# Sequence edits at the interface of a two-helix minibinder for a DUF2750 domain-containing protein

## Starting design and its pose

The target was a DUF2750 domain-containing protein from Alteromonadaceae. The binder was a 77-residue minibinder, edited step by step, with each mutant compared against the best design up to that point, called the current lead. All structures and outcomes here were computed by a predictive model; no assay measured binding.

Target sequence: MATAIPTDVETLIENIRIEQFWWDGVQIKIPFHCVYACIPNPVADEWKLINGVKVPLIRVDKYLIPLWDPFHQNMSEMPKLAVVISHHKGNQFGLFAYPADHIDEHIMLSYDEWFETQSSFQ

Starting design: NRLERELREALEELNRRREEWERAVRRFRRERREAEERGEEVPEREVERLLRAYTRLNYAIADYVLARVALEAARRQ

Predicted complex (target, then binder):
């Protein structure tokens, strides 16, 4: 008997798990489903100039992905953490990474709660 | 402004995925209830449909958050 699927699915229906991390005073809250990996002490395999900004590329599995500063500034040193984020657009899988100083404890919200917090920011 | 336009587009996409998710949840609960009335498990196909809508919504949430962060970062400059 598949005992967990209906129960686990109802938890998915009711709640979204949000991962929270900080970089340079900015907190970013991303659904856990979108976090591919967290890499401590990331090492740049390459550096690439993109729109005048030096962007380190880090290796994650078979992928070489950019570590994007949300302020689009040159990074003087590598961050303590890289949070690797996955996304799909038009069935195209993609990875990129955000730098982080640390990761806070996750939170659980209902979808209604999450949407209510977004309307207050408008 | 490009960043403001991108944020609006991300919010529009988010709202579309929210509506899709709500429909997917109603369909799933209906299908599960009907299967239970027959003494059966909900079809795996219905679980997969729900999970696709879930995935699309979570990615839309992330895209919106990142668009908002980009706009806030630009306004600090």
């Amino acid at each position: 008997m598949a005992t967990a699927i209906p129960t686990d699915v109802e938890t998915l229906i009711e709640n979204i798990r949000i991962e929270q991390f900080w970089w340079d005073g900015v907190q970013i809250k991303i659904p856990f489903h979108c976090v591919y990996a967290c890499i401590p002490n990331p090492v740049a395999d390459e550096w690439k100039l993109i729109n005048g900004v030096k962007v380190p590329l880090i290796r994650v599995d078979k992928y070489l992905i950019p570590l994007w500063d949300p302020f689009h500034q040159n990074m003087s040193e590598m961050p303590k953490l890289a949070v690797v984020i996955s996304h799909h657009k038009g069935n195209q899988f993609g990875l990129f990474a955000y730098p982080a100083d640390h990761i806070d404890e996750h939170i659980m919200l209902s979808y209604d709660e999450w949407f209510e917090t977004q309307s207050s920011f408008q | 402004n490009r960043l403001e336009r991108e944020l609006r587009e991300a919010l529009e996409e988010l709202n579309r995925r929210r509506e899709e998710w709500e429909r997917a949840v109603r369909r799933f609960r209906r299908e599960r209830r009907e299967a239970e009335e027959r003494g059966e498990e909900v079809p795996e196909r219905e679980v997969e449909r729900l999970l696709r809508a879930y995935t699309r919504l979570n990615y839309a949430i992330a895209d919106y958050v990142l668009a908002r962060v980009a706009l806030e970062a630009a306004r600090r400059q």

In the modelled complex, the binder laid two helices against the target. Helix 1 ran along two target helices: its Trp21, Val25 and Phe28 packed around target Ile13, its Arg29 and Arg32 paired with target acids Glu10 and Glu14, and its Arg18 paired with target Asp112. Helix 2 crossed onto the target's strands. There, binder Ala62, Val65 and Leu66 covered target Ile30, Tyr59 reached target Ser86 to His88, and Ala73 and Arg76 rested on target Phe71. This design was the first current lead.

## p.Leu14Phe with p.Thr55Ile

With p.Leu14Phe and p.Thr55Ile introduced together, looser binding was predicted, and the current lead was kept. Leu14, on helix 1, had packed on target Trp114 and Phe115; Phe14 kept only Phe115. On helix 2, Thr55 had both packed on and hydrogen-bonded to target His33, and Ile55 kept only the packing, since its side chain cannot hydrogen-bond. Either loss may have contributed, but the mutant did not separate them.

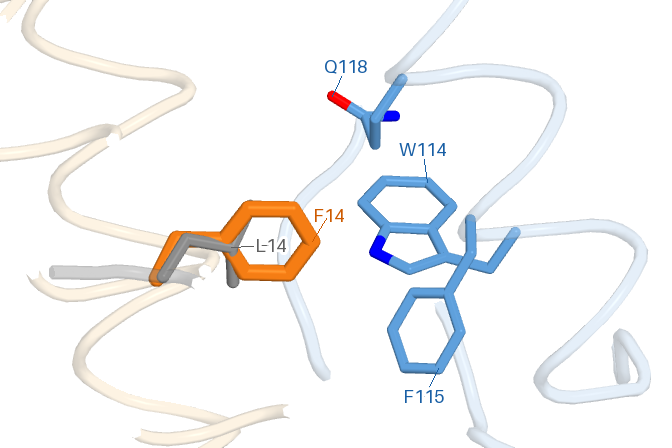
Close-up of p.Leu14Phe near target Trp114, Phe115 and Gln118, with the old side chain in gray, the new one in orange and the target's residues in blue. These views use one predicted model apiece and draw its polar contacts as dashes; a bond that most other predictions lack is treated as absent in the text.

## p.Arg18Leu with p.Leu57Tyr

Once the binder carried p.Arg18Leu and p.Leu57Tyr, its complex with the target was predicted to form far less readily, so the edits were dropped. Arg18, on helix 1, had formed a salt bridge with target Asp112 and packed on Phe115. Leu57, on helix 2, had packed on target Tyr111. The model placed the mutant too uncertainly for its new contacts to be read. Leucine has no charge to offer Asp112, which probably hurt, though the share owed to Tyr57 is unknown.

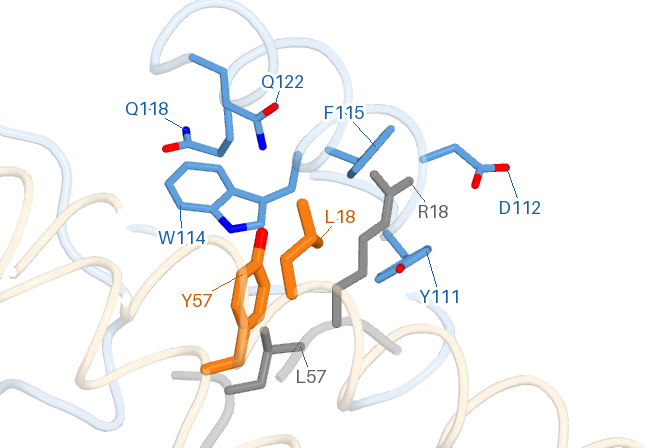
Close-up of p.Arg18Leu and p.Leu57Tyr with target Tyr111, Asp112, Trp114, Phe115, Gln118 and Gln122.

## p.Val47Thr

The predicted grip of the p.Val47Thr mutant on the target neither tightened nor loosened, and the current lead stayed in place. Residue 47, at the start of helix 2, made no lasting contact with the target as valine or as threonine. Exchanging a greasy side chain for a polar one of similar size therefore had little at the interface to disturb.

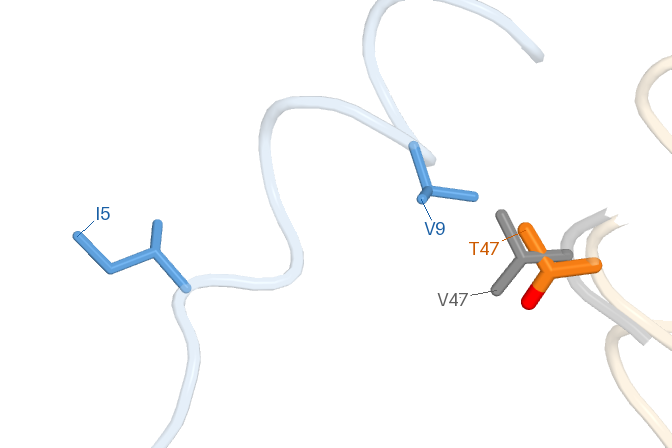
Close-up of p.Val47Thr with target Ile5 and Val9.

## p.Ala62Leu

The p.Ala62Leu mutant was predicted to bind the target more avidly than the current lead, and it became the new one. Ala62, in the middle of helix 2, had packed on target Ile30 and Cys34. Leu62 kept both and added Ile85 and His87, while neighbouring binder Asp63 gained a hydrogen bond to His87. Binder Leu66 gave up its packing on Ile30 and Tyr98. The larger nonpolar side chain probably covered more of the strand surface, outweighing that loss.

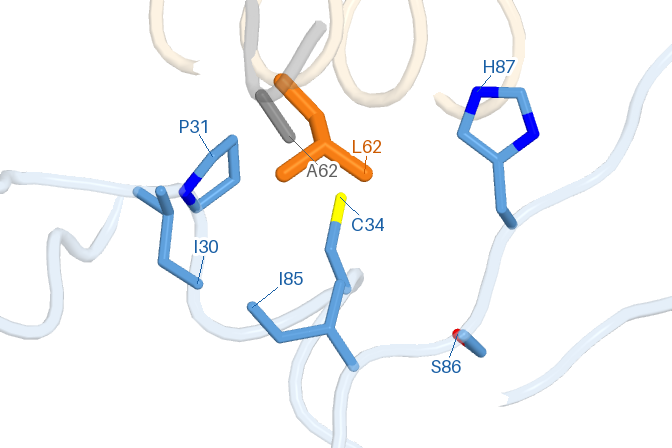
Close-up of p.Ala62Leu with target Ile30, Pro31, Cys34, Ile85, Ser86 and His87.

## p.Trp21Tyr with p.Arg76Asp

Against the target, the mutant with p.Trp21Tyr and p.Arg76Asp performed worse than the current lead in the predictions, and it was set aside. Trp21, on helix 1, had packed on target Leu12, Ile13 and Tyr111; Tyr21 kept Tyr111 and hydrogen-bonded to the backbone of Leu12. Near the end of helix 2, Arg76 had paired with target Asp24 and packed on Phe71, and Asp76 held neither. Placing an acid near Asp24 probably replaced attraction with repulsion, but the two edits were not tested apart.

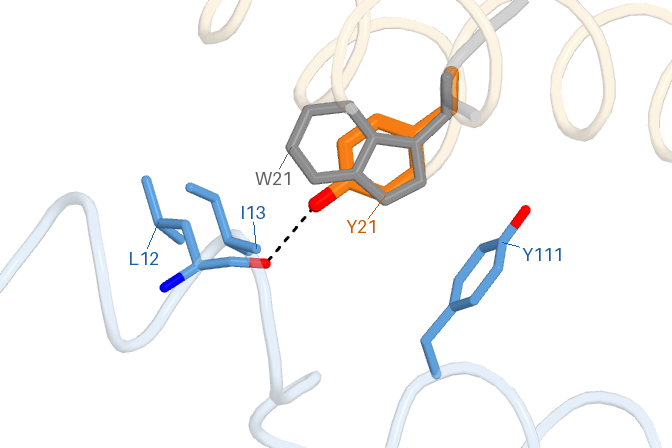
Close-up of p.Trp21Tyr with target Leu12, Ile13 and Tyr111.

## p.Trp21Leu

When p.Trp21Leu was introduced alone, steady binding was predicted, and the current lead was retained. Leu21 kept the packing on target Tyr111 but lost Leu12 and Ile13. Binder Val25 and Phe28 also came away from Ile13, while binder Tyr54 moved onto it and binder Leu11 reached target Phe115. These gains may have offset the losses, which would mean that the tryptophan was not essential here.

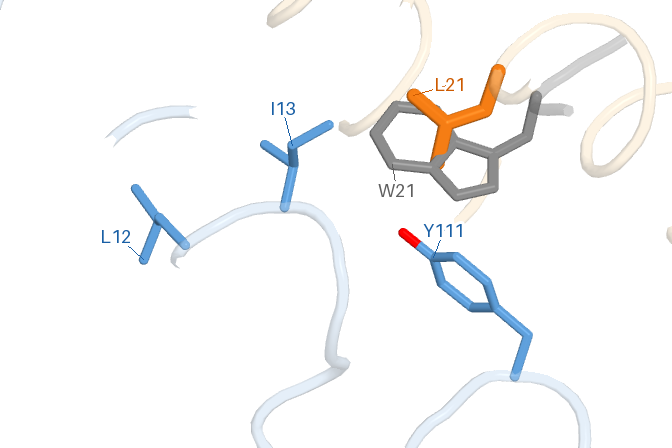
Close-up of p.Trp21Leu with target Leu12, Ile13 and Tyr111.

## p.Glu36Val with p.Ile61Val

After p.Glu36Val and p.Ile61Val, the complex was predicted to form as readily as before, and the current lead did not change. Residue 36, late in helix 1, had no steady target contact before or after. On helix 2, Val61 packed on target Pro31 and Trp114 just as Ile61 had. The two side chains are both nonpolar and close in size, which fits the level result.

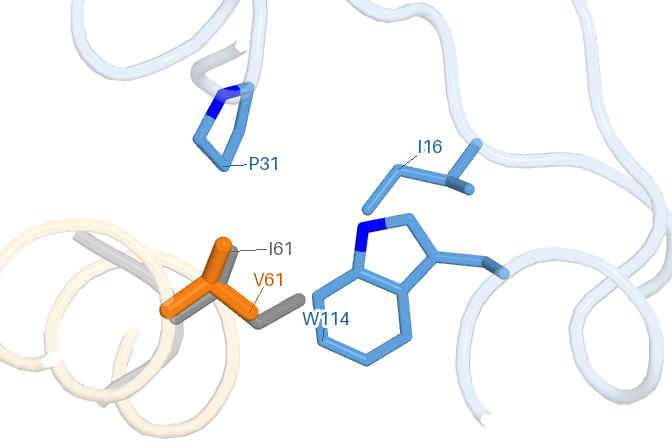
Close-up of p.Ile61Val with target Ile16, Pro31 and Trp114.

## p.Ala10Glu with p.Glu72Met

The predicted grip of the mutant carrying p.Ala10Glu and p.Glu72Met tightened, and this pair was carried forward. Ala10, on helix 1, had touched nothing steadily, whereas Glu10 formed a salt bridge with target Lys89. Toward the end of helix 2, Glu72 had only grazed target Val26 and Phe121; Met72 packed on Val26 and Phe71. An acid facing a lysine and a nonpolar chain on a greasy patch both make chemical sense, but the gain cannot be divided between them.

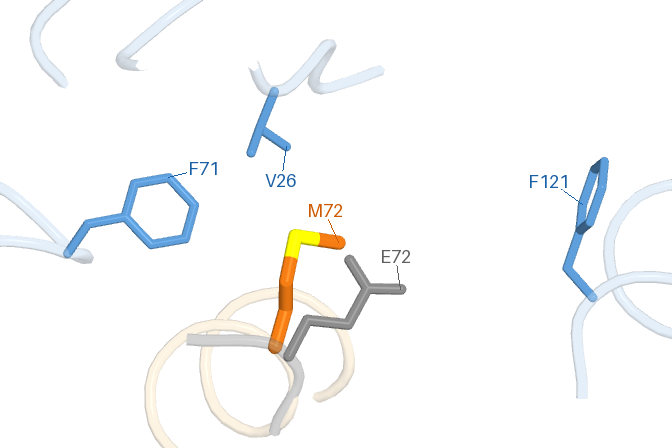
Close-up of p.Glu72Met with target Val26, Phe71 and Phe121.

## p.Arg32Gln with p.Arg68Val

The mutant with p.Arg32Gln and p.Arg68Val was predicted to bind the target just as the current lead did, so neither edit was adopted. On helix 1, Arg32 had a salt bridge with target Glu10, which Gln32 replaced with a hydrogen bond. On helix 2, Arg68 had hydrogen-bonded to target Gln118 and packed on Phe121; Val68 kept only the packing. The partial contacts that remained may have been enough at these two positions.

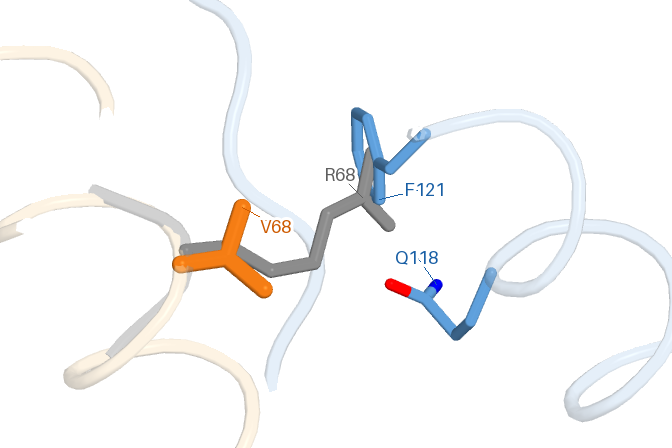
Close-up of p.Arg68Val with target Gln118 and Phe121.

## p.Tyr54Trp with p.Asn58Ala

In the predictions, the mutant with p.Tyr54Trp and p.Asn58Ala performed on par with the current lead, which remained unchanged. Both positions lie on helix 2. Trp54 kept the packing of Tyr54 on target Leu12 and His33 and added packing and a hydrogen bond to Tyr111. Asn58 had packed on target Pro31 and His33, and the smaller Ala58 kept only Pro31. A gain at one position may have balanced a loss at the other.

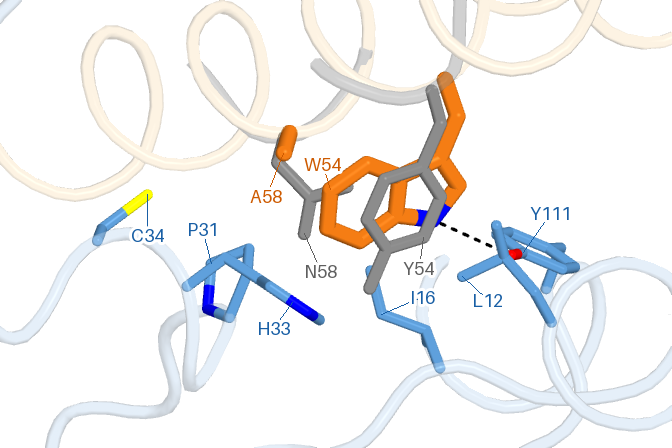
Close-up of p.Tyr54Trp and p.Asn58Ala with target Leu12, Ile16, Pro31, His33, Cys34 and Tyr111.

## p.Val69Pro

Introducing p.Val69Pro led to a prediction of much looser binding, and the edit was rejected. Val69, in the second half of helix 2, had packed on target Ile28, Pro70, Phe71 and Tyr98. Pro69 only grazed Pro70 and Phe71, and nearby binder Met72 lost Val26. Proline fits poorly within a helix, so the edit probably disturbed the helix as well as removing a nonpolar contact.

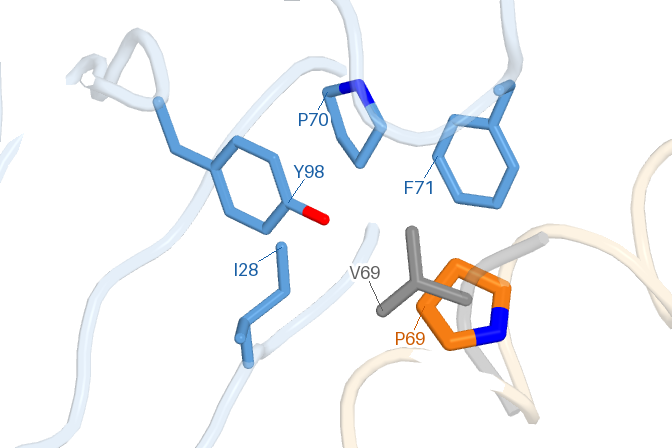
Close-up of p.Val69Pro with target Ile28, Pro70, Phe71 and Tyr98.

## p.Asp63Lys with p.Val69Phe

For a binder with p.Asp63Lys and p.Val69Phe, the complex was predicted to form far less readily, and the current lead stood. Asp63, on helix 2, had hydrogen-bonded to target His87 and paired with Lys89; Lys63 held neither. Phe69 still packed on target Ile28, Pro70 and Tyr98, exchanging Phe71 for Val26. The reversed charge opposite Lys89 is the more visible problem, although the larger side chain at 69 may also have contributed.

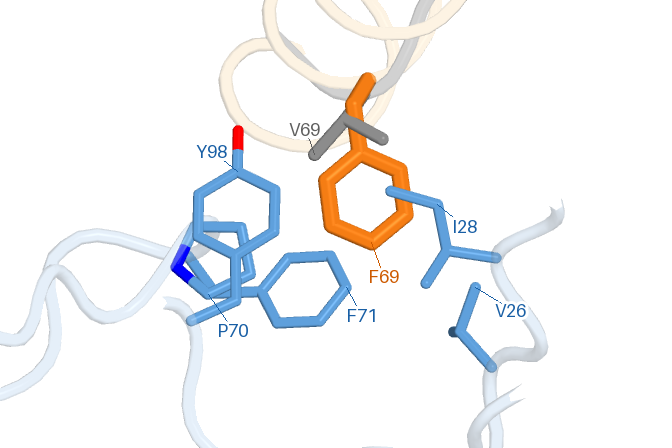
Close-up of p.Val69Phe with target Val26, Ile28, Pro70, Phe71 and Tyr98.

## p.Leu62Gly with p.Met72Phe

The predicted grip of the mutant with p.Leu62Gly and p.Met72Phe loosened greatly, so the current lead was kept. Leu62 had packed on target Ile30, Cys34, Ile85 and His87, whereas Gly62 only grazed His33 and Cys34. Phe72 packed on Val26 and Phe71, as Met72 had. Glycine has no side chain to fill the space and also loosens helices, so it was the likelier cause, though it was not tested alone.

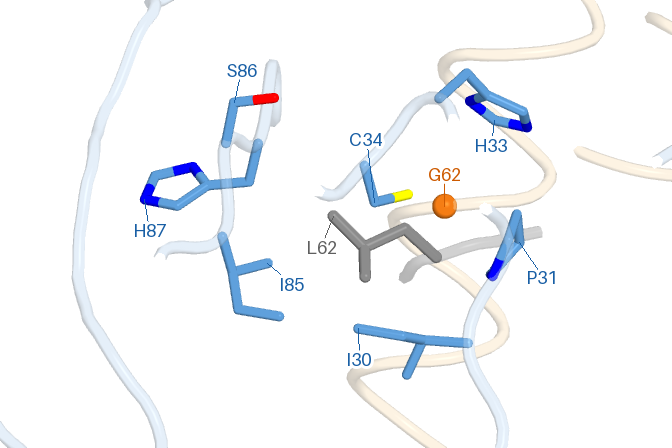
Close-up of p.Leu62Gly with target Ile30, Pro31, His33, Cys34, Ile85, Ser86 and His87.

## p.Tyr54Lys with p.Val65Ile

The mutant with p.Tyr54Lys and p.Val65Ile was predicted to bind the target as well as the current lead, without displacing it. Tyr54 had packed on target Leu12 and His33. Lys54 instead hydrogen-bonded to Tyr111 and to the backbone of Leu12 and Asn15. Elsewhere on helix 2, residue 65 moved its packing from target Ile30 to Trp114. New polar contacts may have made up for the lost packing at 54.

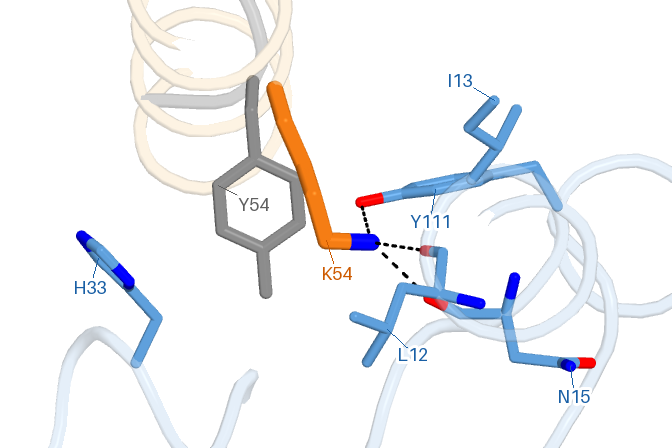
Close-up of p.Tyr54Lys with target Leu12, Ile13, Asn15, His33 and Tyr111.

## p.Leu62Phe with p.Asp63Thr

Against the target, the mutant with p.Leu62Phe and p.Asp63Thr was predicted to perform far worse than the current lead, and it was discarded. Phe62 kept target Ile30 and Ile85 and gained Phe96, but lost Cys34 and His87. Thr63 lost both the hydrogen bond to His87 and the salt bridge with Lys89. Threonine carries no charge to pair with Lys89, a likely part of the cost, but the bulkier Phe62 cannot be ruled out.

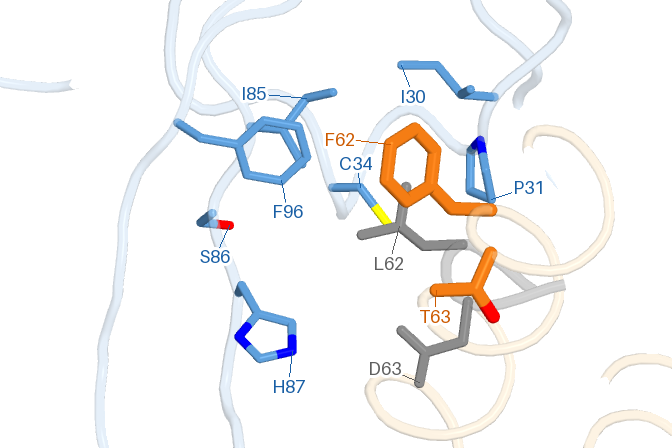
Close-up of p.Leu62Phe and p.Asp63Thr with target Ile30, Pro31, Cys34, Ile85, Ser86, His87 and Phe96.

## p.Thr55Ser with p.Asn58Met

With p.Thr55Ser and p.Asn58Met in place, tighter binding was predicted, and the mutant became the current lead. Ser55 preserved the hydrogen bond of Thr55 to target His33. Asn58 had packed on target Pro31 and His33; Met58 kept both and added Ile16. The longer, nonpolar methionine probably suited this patch better, although the serine was never tested without it.

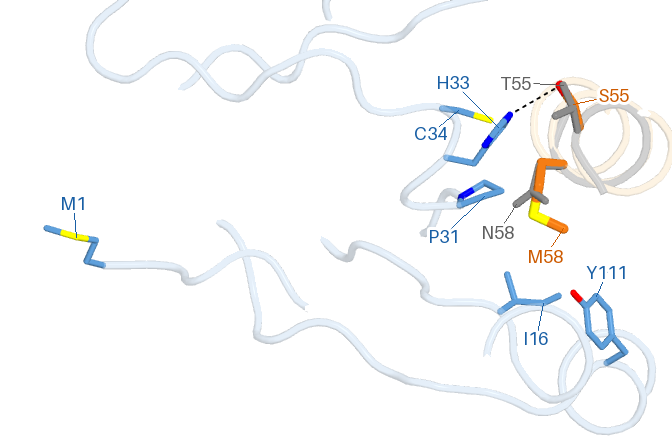
Close-up of p.Asn58Met and p.Thr55Ser with target Met1, Ile16, Pro31, His33, Cys34 and Tyr111.

## p.Met58Arg with p.Arg68Tyr

When the binder took on p.Met58Arg and p.Arg68Tyr, its complex with the target was predicted to form as readily as before, and the current lead was not replaced. Arg58 kept target Pro31 and His33, gained Cys34 and a hydrogen bond to the backbone of His33, and lost Ile16. Tyr68 kept Phe121 but not the hydrogen bond to Gln118. Arginine's long chain can both pack and hydrogen-bond, which may explain why it matched methionine.

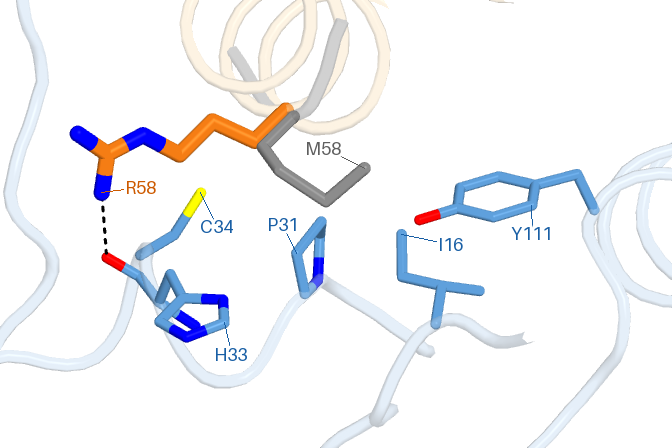
Close-up of p.Met58Arg with target Ile16, Pro31, His33, Cys34 and Tyr111.

## The best design

The best design overall was the lead established by p.Thr55Ser and p.Asn58Met, which also carried p.Ala62Leu, p.Ala10Glu and p.Glu72Met. It was predicted to bind far better than the starting design, and its modelled interface was confident.

Final design: NRLERELREELEELNRRREEWERAVRRFRRERREAEERGEEVPEREVERLLRAYSRLMYAILDYVLARVALMAARRQ

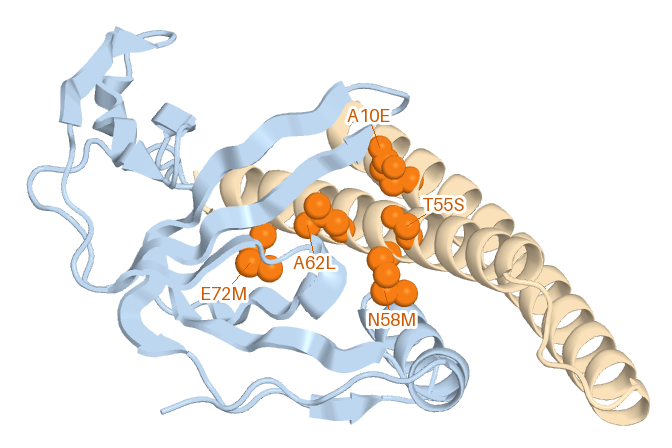
The whole final complex, with the target in pale blue, the binder in pale orange and the side chains that differ from the start as orange spheres.

## What this target wants from a binder

The predictions favor a nonpolar center on helix 2. Position 62 is the clearest case: leucine improved on alanine by itself, while glycine and phenylalanine each appeared in much weaker pairs. Position 69 favors valine over proline, a result seen in isolation; phenylalanine there remains doubtful. Methionine at 58 and at 72 came with gains, but always alongside another edit.

Around that center, the predictions favor charges that oppose the target's. An acid at 63 suits target Lys89, and both pairs that removed it fell far behind. Glu10 offers the same lysine a second partner. Arginines at 18 and 76 face target Asp112 and Asp24, and the pairs that replaced them did worse, though neither was tested alone.

Other positions looked more forgiving. Position 21 accepted leucine, 61 accepted valine, and 54 accepted tryptophan or lysine in paired edits. Position 68 accepted valine or tyrosine, also in company. The predictions advise against proline within helix 2, against shrinking the side chain at 62, and against giving up the acid at 63.